# Minibinder design against a YbjN domain-containing protein

Target sequence: MSNATPGPRAQAYLDYLAEEGYRPSFDNDGDVEFRAEGFYLCCFANEDDPHYLYVTAPHVWSLSGEPDTERERALELAARMQMQYKGLKVVVLSESVWISYQGFLPDEDGFKAVMPRVIDLLLTGVRDFHRGMREEGGSDEPSGVQA

Starting minibinder: SEEEEAKDKAKFKQMERLLRYQQEYPEDFEEYIDDEDKEAFIEFVKNGPAEYLEKLKAHPAFEKALEIIEKKLKEKQ

Predicted structure:
């Protein structure tokens, strides 16, 4: 039930990312996914609101089967990172952590002006989140799985 | 053609990002560079436009990135 036909906003993201030398593709939800420096990123198309930019690094940290102390560490780190970074949203869900940029654009094509900074910000955020969890979480954390 | 030039420019941007990746995160690059990026890099070095290749070779990370990618591709055999 999640095979959505991509719309014009998804096509605009795909065309931009291809023009910039990424390898973007449509996913089953009609959004656009791509990889940067080994991390998966997703542009949510938001066809109903073309002035809304939502780019995410999904599933950057698994909480599945972990003790509550791991979730508490992730929440604390998320709060510190959101104080440190402009525009980053660190979302601690029940099973995983997502890192996102969400913002509004003055016009439909305004995303092109900000996307390079948004991508850099997300990549920096994922690396800082991984480092923060490893430094506080002990020695048994899985190393560096980025894709 | 304009389409061909745009594709070449996009590939060059990809190559520049790979070199920045190597320069900024050398251990991640060596450990985690994906197969599609390795293949694209070698293809561009072999068959890419000369003007872009000259610019790419001038980047301080070029020789190290090439060394690592060639090593990793050899290890897959």
């Amino acid at each position: 039930m999640s095979n959505a036909t991509p719309g014009p906003r998804a096509q605009a993201y795909l065309d931009y990312l291809a023009e910039e030398g990424y390898r973007p593709s449509f996913d089953n939800d009609g959004d656009v996914e791509f990889r940067a420096e080994g991390f998966y990123l997703c542009c949510f198309a938001n066809e109903d609101d073309p002035h809304y930019l939502y780019v995410t690094a999904p599933h950057v940290w698994s909480l599945s089967g972990e003790p509550d102390t791991e979730r508490e560490r992730a929440l604390e780190l998320a709060a510190r990172m959101q104080m440190q970074y402009k525009g980053l949203k660190v979302v601690v869900l029940s099973e995983s952590v997502w890192i996102s940029y969400q913002g509004f654009l003055p016009d439909e094509d305004g995303f092109k002006a900000v996307m390079p900074r948004v991508i850099d910000l997300l990549l920096t955020g994922v690396r800082d989140f991984h480092r923060g969890m490893r430094e506080e979480g002990g020695s048994d954390e899985p190393s560096g799985v980025q894709a | 053609s304009e389409e061909e030039e745009a594709k070449d420019k996009a590939k060059f941007k990809q190559m520049e990002r790979l070199l920045r990746y190597q320069q900024e995160y050398p251990e991640d690059f060596e450990e985690y560079i994906d197969d599609e990026d390795k293949e694209a890099f070698i293809e561009f070095v072999k068959n890419g436009p000369a003007e872009y290749l000259e610019k790419l070779k001038a980047h301080p990370a070029f020789e190290k990135a090439l060394e690592i990618i060639e090593k990793k591709l050899k290890e897959k055999q």

All structures and binding outcomes here were computed, and none was measured.

## 1. Lys13Tyr/Gln14Trp/Tyr21Trp/Tyr25Phe

With Lys13Tyr/Gln14Trp/Tyr21Trp/Tyr25Phe, predicted binding got better, and this mutant became the working design. In the binder's first helix, Tyr13 lay against target Glu20 without lysine's salt bridge. Trp14 reached beyond target Gly21 to Arg23, and Trp21 beyond target Glu37 to Gly38. In the following loop, Phe25 rested on target Arg127 as tyrosine had.

Binder Arg20 also gained a salt bridge to target Glu37, and binder Tyr32 a hydrogen bond to target Arg134. Broader aromatic coverage may have helped, but no single edit could be credited.

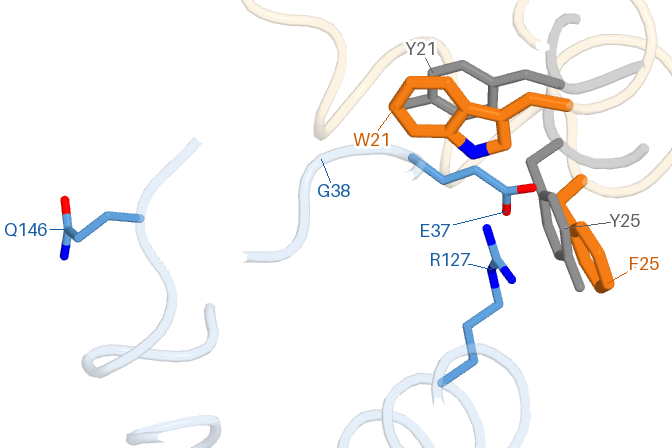
Tyr21Trp and Tyr25Phe beside target Glu37, Gly38 and Arg127, with old side chains gray, new ones orange and target residues blue. In every panel, a dashed line is a polar contact in that particular model; only those that persist from model to model count as bonds in the text.

## 2. Arg17Lys

The binder bearing Arg17Lys was predicted to stick far worse than the working design, and no reliable complex emerged. Arg17, in the first helix, had hydrogen-bonded to the backbone of target Glu20 and lain against Tyr22. Lysine kept the charge, so arginine's reach and flat, hydrogen-donating guanidinium group probably mattered.

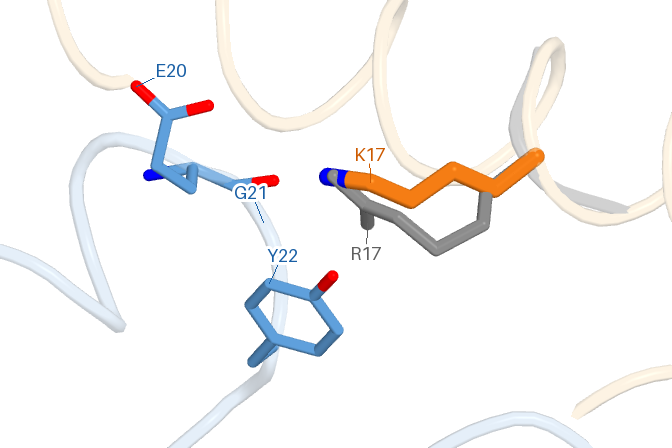
Arg17Lys overlaid on the earlier pose, near target Glu20, Gly21 and Tyr22.

## 3. Tyr13Lys/Trp14Phe/Trp21Met/Phe25Tyr

Compared with the working design, Tyr13Lys/Trp14Phe/Trp21Met/Phe25Tyr produced much looser modelled binding. Its placement on the target was uncertain. Binder Lys13 and Tyr25 had both been accommodated in the starting design, so suspicion fell more on the lost tryptophans, which had covered target Gly21, Arg23, Glu37 and Gly38.

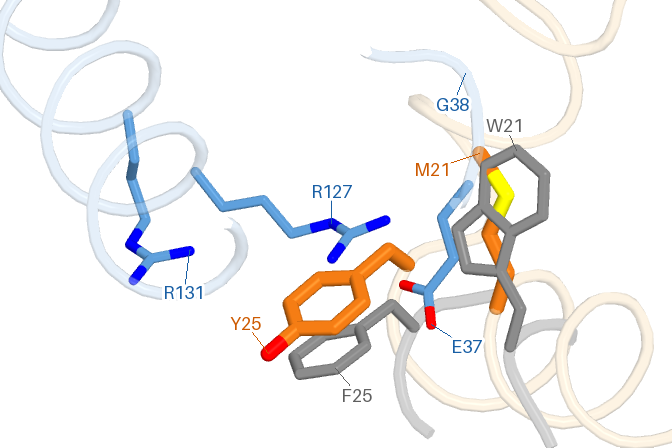
Trp21Met and Phe25Tyr near target Glu37, Gly38 and Arg127.

## 4. Trp14Gln

For Trp14Gln, computed binding improved, and the edit was carried forward. Gln14 still touched target Gly21 but no longer Arg23, which regained a salt bridge with binder Asp34. The bulky indole may have kept that arginine from an acidic partner. The gain came despite losing the links from binder Arg20 to target Glu37 and from binder Tyr32 to target Arg134.

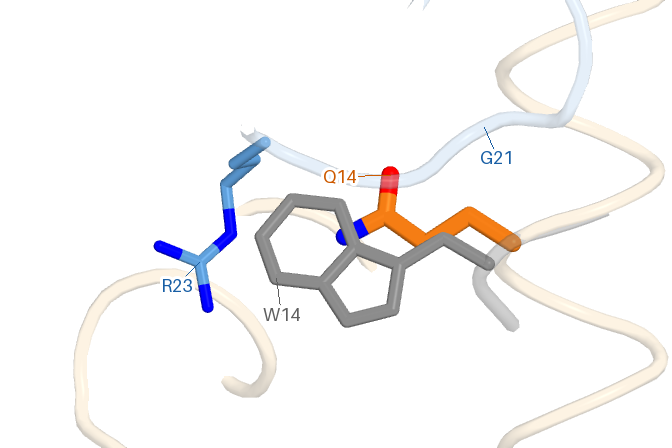
Trp14Gln beside target Gly21 and Arg23.

## 5. Trp21His

The Trp21His mutant was expected to hold the target far less well than the working design. His21 stayed against target Glu37 and added a hydrogen bond to Arg127, while binder Asp34 settled against target Arg35. The smaller ring no longer covered target Gly38, however. Glycine leaves backbone exposed, and a broad ring lying over it seemed worth more than the new polar contact.

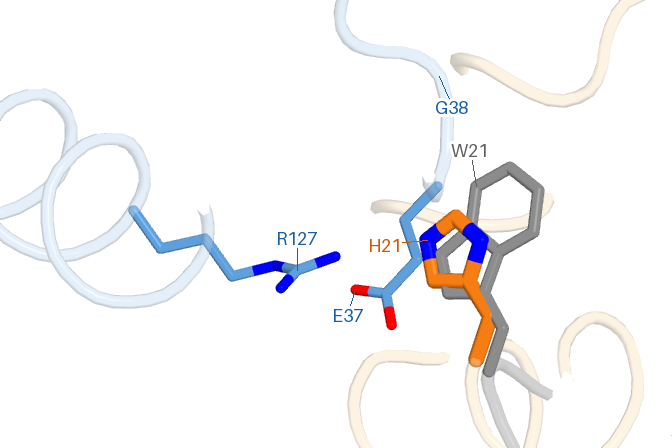
Trp21His beside target Glu37, Gly38 and Arg127.

## 6. Glu36His

Glu36His greatly loosened predicted binding relative to the working design, leaving no trustworthy pose. Glu36, in the binder's third helix, had lain along target Arg23 and formed a salt bridge with it. Histidine carries no negative charge, and the nearby binder Asp34 and Asp37 apparently could not compensate.

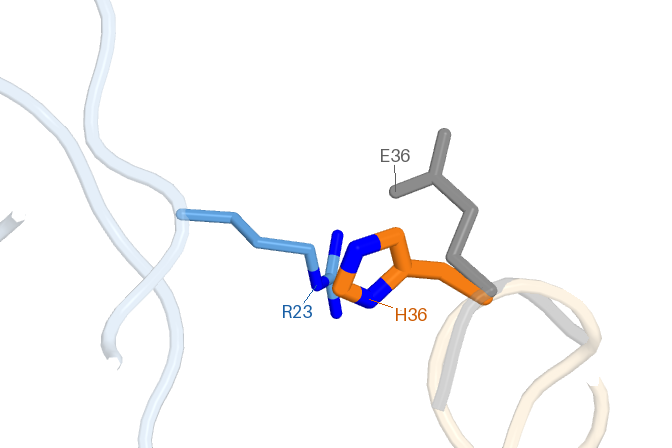
Glu36His overlaid on the earlier pose, near target Arg23.

## 7. Arg17His/Phe25Met/Asp34His/Glu36Arg

With Arg17His/Phe25Met/Asp34His/Glu36Arg, predicted binding got far worse, and the binder found no convincing position. The edits removed the side chains that had engaged the target's Glu20 and Gly21 backbone, rested on its Arg127, and paired with its Arg23 and Arg35. Binder Arg36 would also probably repel target Arg23. Any of these could have contributed.

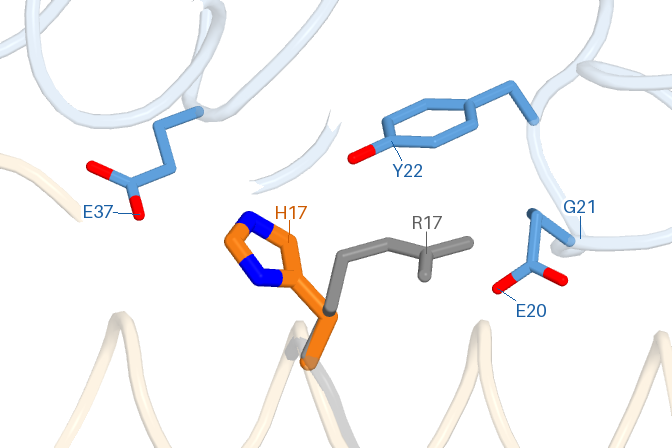
Arg17His overlaid on the earlier pose, near target Glu20, Gly21, Tyr22 and Glu37.

## 8. Phe25Pro

The binder bearing Phe25Pro was modelled to stick much worse than the working design. No dependable complex was obtained. Proline could hardly replace an aromatic face against target Arg127, and its rigid backbone may have distorted the loop between the binder's first two helices.

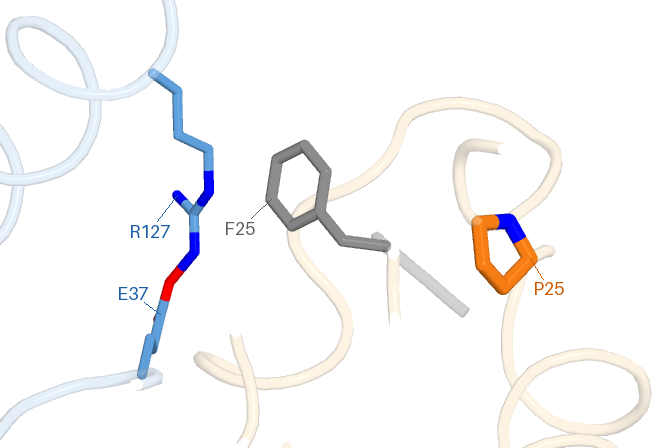
Phe25Pro near target Glu37 and Arg127.

## 9. Gln14Glu/Trp21Phe/Tyr32Lys/Asp34Glu

Against the working design, Gln14Glu/Trp21Phe/Tyr32Lys/Asp34Glu gave far weaker computed binding, with the pose unresolved. Glu14 brought negative charge near target Glu19 and Glu20, and Phe21 offered less surface for target Gly38. Lys32 replaced a ring that had touched target Val145, while Glu34 lengthened the acid serving target Arg23 and Arg35. These possible causes could not be separated.

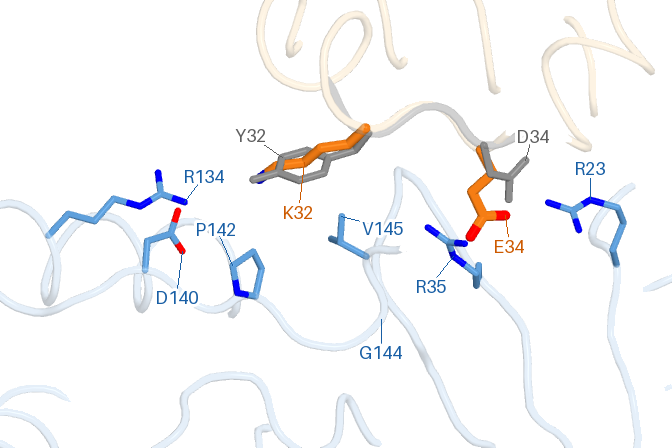
Tyr32Lys and Asp34Glu overlaid on the earlier pose, near target Arg23, Arg35 and Val145.

## 10. Ala10Pro

For Ala10Pro, expected binding fell sharply. Pro10 touched target Glu19 as alanine had, but the binder shifted and its Tyr32 left target Val145. Proline lacks the amide hydrogen needed within a helix, so it may have bent the first helix and displaced the interface.

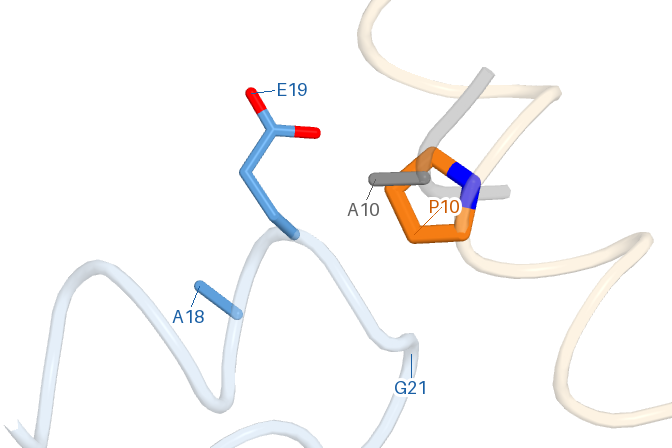
Ala10Pro beside target Ala18, Glu19 and Gly21.

## 11. Ala10Ser/Gln14Phe/Phe25Tyr/Phe44Tyr

The Ala10Ser/Gln14Phe/Phe25Tyr/Phe44Tyr mutant was predicted to grip the target far worse than the working design, and could not be placed reliably. Ser10, opposite target Glu19, was a poorer helix former than alanine. Phe14 may have crowded target Arg23, as suspected for tryptophan, and Tyr25 added a hydroxyl near target Arg127. Phe44, in the third helix, had made no steady target contact, so that edit might have acted through the binder's fold.

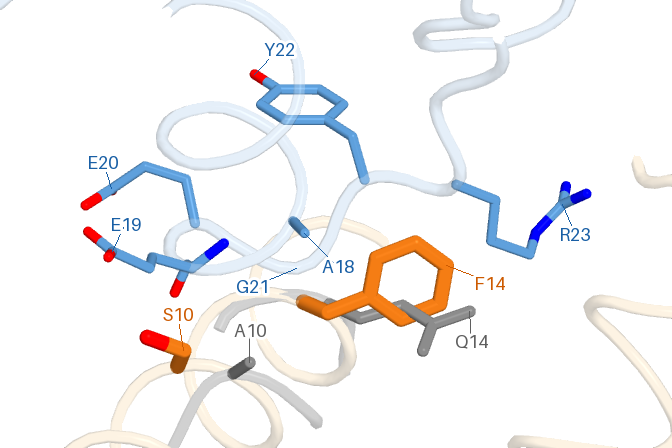
Ala10Ser and Gln14Phe overlaid on the earlier pose, near target Glu19, Gly21 and Arg23.

## 12. Tyr32Phe/Glu36Asp/Asp37Gln

Tyr32Phe/Glu36Asp/Asp37Gln produced much looser predicted binding than the working design, without a credible pose. Phe32 retained the ring that had met target Val145. The other edits shortened one of target Arg23's acidic partners and neutralized another, a plausible cause that this mutant did not isolate.

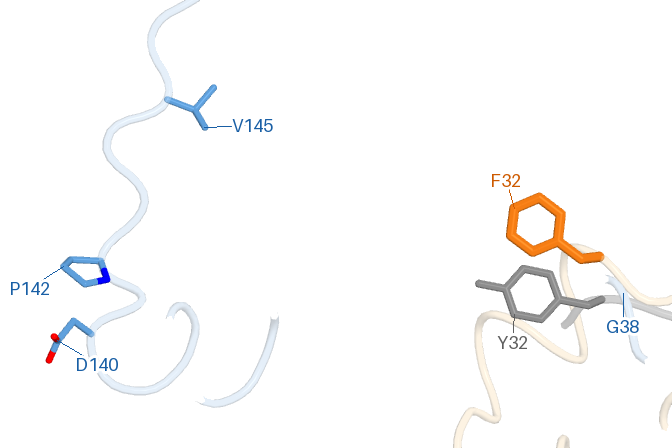
Tyr32Phe near target Gly38, Pro142 and Val145.

## 13. Phe25Leu

With Phe25Leu, modelled binding got far worse. Leu25 still touched target Arg127 and also reached Phe39, while binder Tyr32 lost target Val145. Those contacts did not explain so large a drop. An aromatic face may suit arginine's flat, charged end better than a branched aliphatic group does.

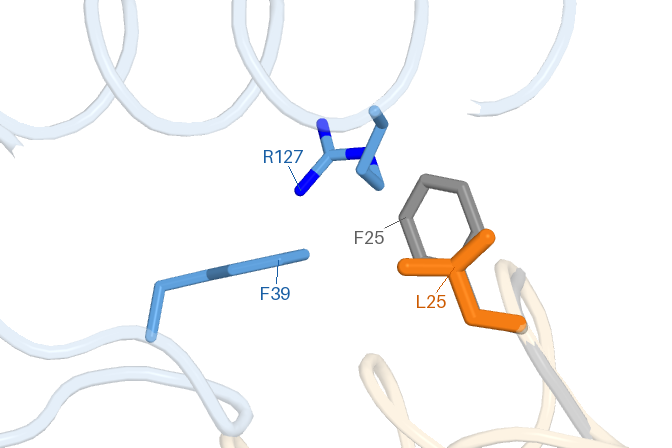
Phe25Leu beside target Phe39 and Arg127, with the old binder overlaid on the new pose.

## 14. Tyr13Thr/Arg17His/Asp34Asn/Glu36Leu

The binder bearing Tyr13Thr/Arg17His/Asp34Asn/Glu36Leu was expected to stick much worse than the working design, and its docking was uncertain. Thr13 and His17 offered shorter side chains to the target's Glu20–Tyr22 stretch, while Asn34 and Leu36 withdrew charge from target Arg23 and Arg35. Single edits at binder positions 17 and 36 had already proved costly, so both were suspects.

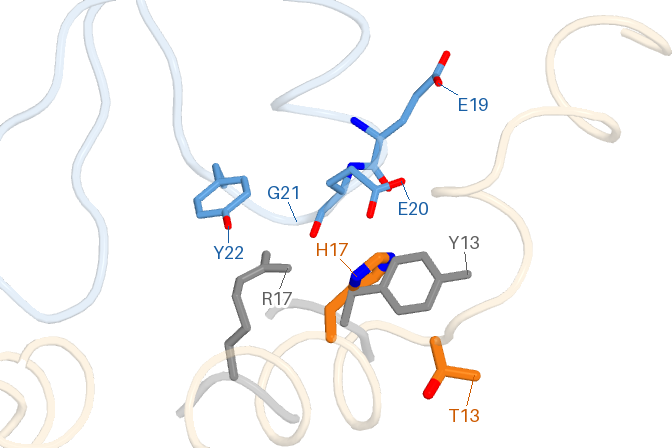
Arg17His and Tyr13Thr overlaid on the earlier pose, near target Glu20, Gly21 and Tyr22.

## 15. Tyr13Leu/Asp28Ala/Tyr32Phe/Asp37Ala

Relative to the working design, Tyr13Leu/Asp28Ala/Tyr32Phe/Asp37Ala weakened computed binding greatly, and no well-defined complex resulted. Leu13 and Phe32 put nonpolar side chains where tyrosines had met target Glu20 and Val145. Perhaps more importantly, the alanines removed the salt bridges from binder Asp28, in the second helix, to target Arg127 and from binder Asp37 to target Arg23.

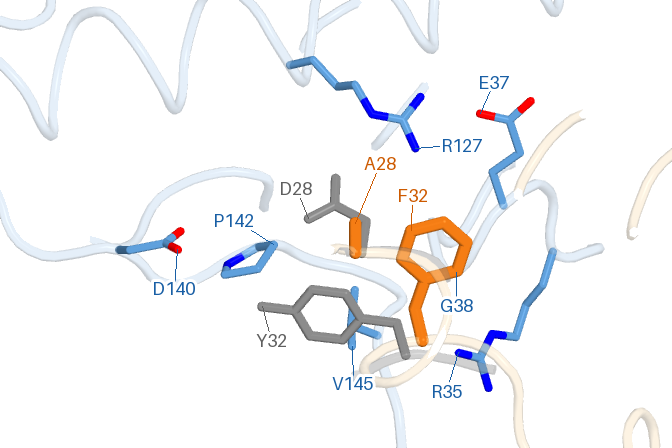
Tyr32Phe and Asp28Ala overlaid on the earlier pose, near target Arg127 and Val145.

## 16. Tyr13Lys/Gln22Ala/Tyr32Leu

For Tyr13Lys/Gln22Ala/Tyr32Leu, predicted binding got better, and this mutant became the working design. Lys13 restored the salt bridge to target Glu20. Leu32 lay against target Phe39, whereas tyrosine had touched Val145 near the target's C-terminus. Binder Arg17 traded its hydrogen bond to the target Gly21 backbone for one to Tyr22. Position 22 of the binder made no steady target contact before or after, though alanine may have steadied the first helix. Charge pairing and hydrophobic packing could both have helped, but neither was tested alone.

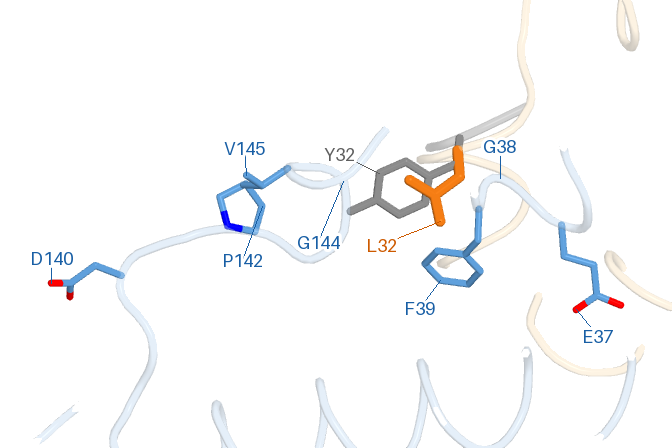
Tyr32Leu near target Gly38, Phe39 and Val145.

## 17. Arg17Tyr/Glu31Gln/Leu32Asn

The Arg17Tyr/Glu31Gln/Leu32Asn mutant was modelled to hold the target far worse than the working design, with no secure placement. It lost the arginine that had hydrogen-bonded to target Glu20 and Tyr22, and polar Asn32 was probably a poor partner for target Phe39. Binder Glu31 had made no lasting target contact, making that edit a less obvious cause.

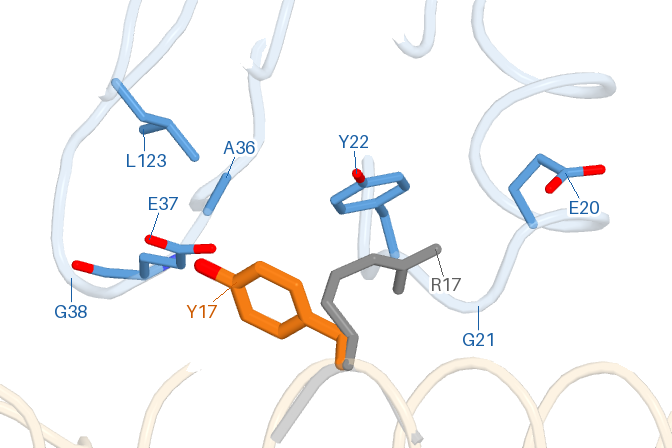
Arg17Tyr overlaid on the earlier pose, near target Glu20, Gly21 and Tyr22.

## 18. Ala10Arg/Arg17Trp/Phe25Tyr

Compared with the working design, Ala10Arg/Arg17Trp/Phe25Tyr produced looser predicted binding. Arg10 added a salt bridge to target Glu19 and touched Ala18. Trp17 kept the hydrogen bond to the target Glu20 backbone and still lay against Tyr22, but no longer hydrogen-bonded to that tyrosine. Tyr25 stayed on target Arg127, and binder Glu24 came close to the like-charged target Glu37. The lost bond and the repulsion may have outweighed the new salt bridge.

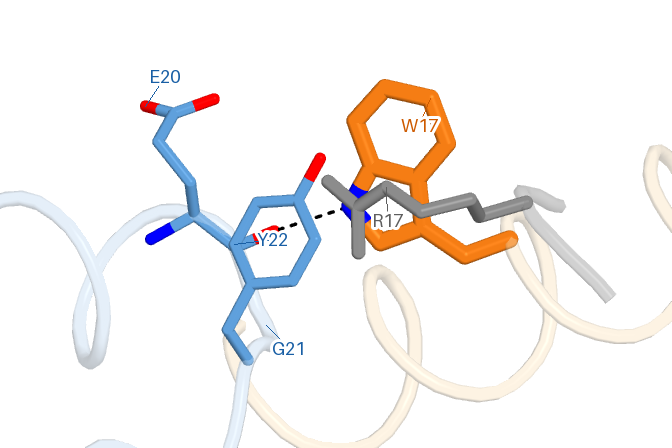
Arg17Trp beside target Glu20, Gly21 and Tyr22.

## The best design

Mutant 16 was best overall, with a confidently modelled interface and far better predicted binding than the start. Its net edits were Tyr21Trp/Gln22Ala/Tyr25Phe/Tyr32Leu.

Final sequence: SEEEEAKDKAKFKQMERLLRWAQEFPEDFEELIDDEDKEAFIEFVKNGPAEYLEKLKAHPAFEKALEIIEKKLKEKQ

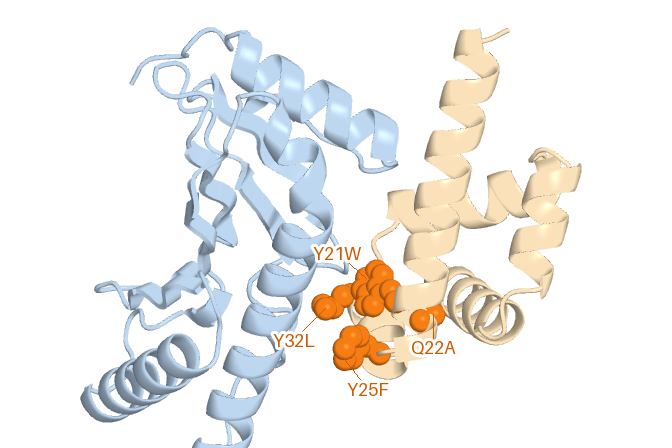
The final complex, with the target pale blue, the binder pale orange and side chains differing from the start as orange spheres.

## What the target wants from a binder

Along the binder's first helix, the predictions favored Arg17 against target Glu20 and Tyr22, and the broad ring of Trp21 over target Glu37 and Gly38. At position 14, glutamine did better than tryptophan, possibly by leaving target Arg23 free. The best design also placed Ala10 at target Glu19 and a positive Lys13 at target Glu20.

Further along, the predictions favored aromatic Phe25 against target Arg127 and acidic Glu36 against target Arg23. Binder Asp28 paired with target Arg127, Asp34 with Arg23 and Arg35, and Asp37 with Arg23, while hydrophobic Leu32 met target Phe39. These aspartates and Leu32, like Lys13, were only changed alongside other edits, so their individual worth remained less certain.

The predictions argued against proline at binder positions 10 and 25, lysine at 17, histidine at 21 or 36, leucine at 25, and stripping away the acids that faced the target's arginines.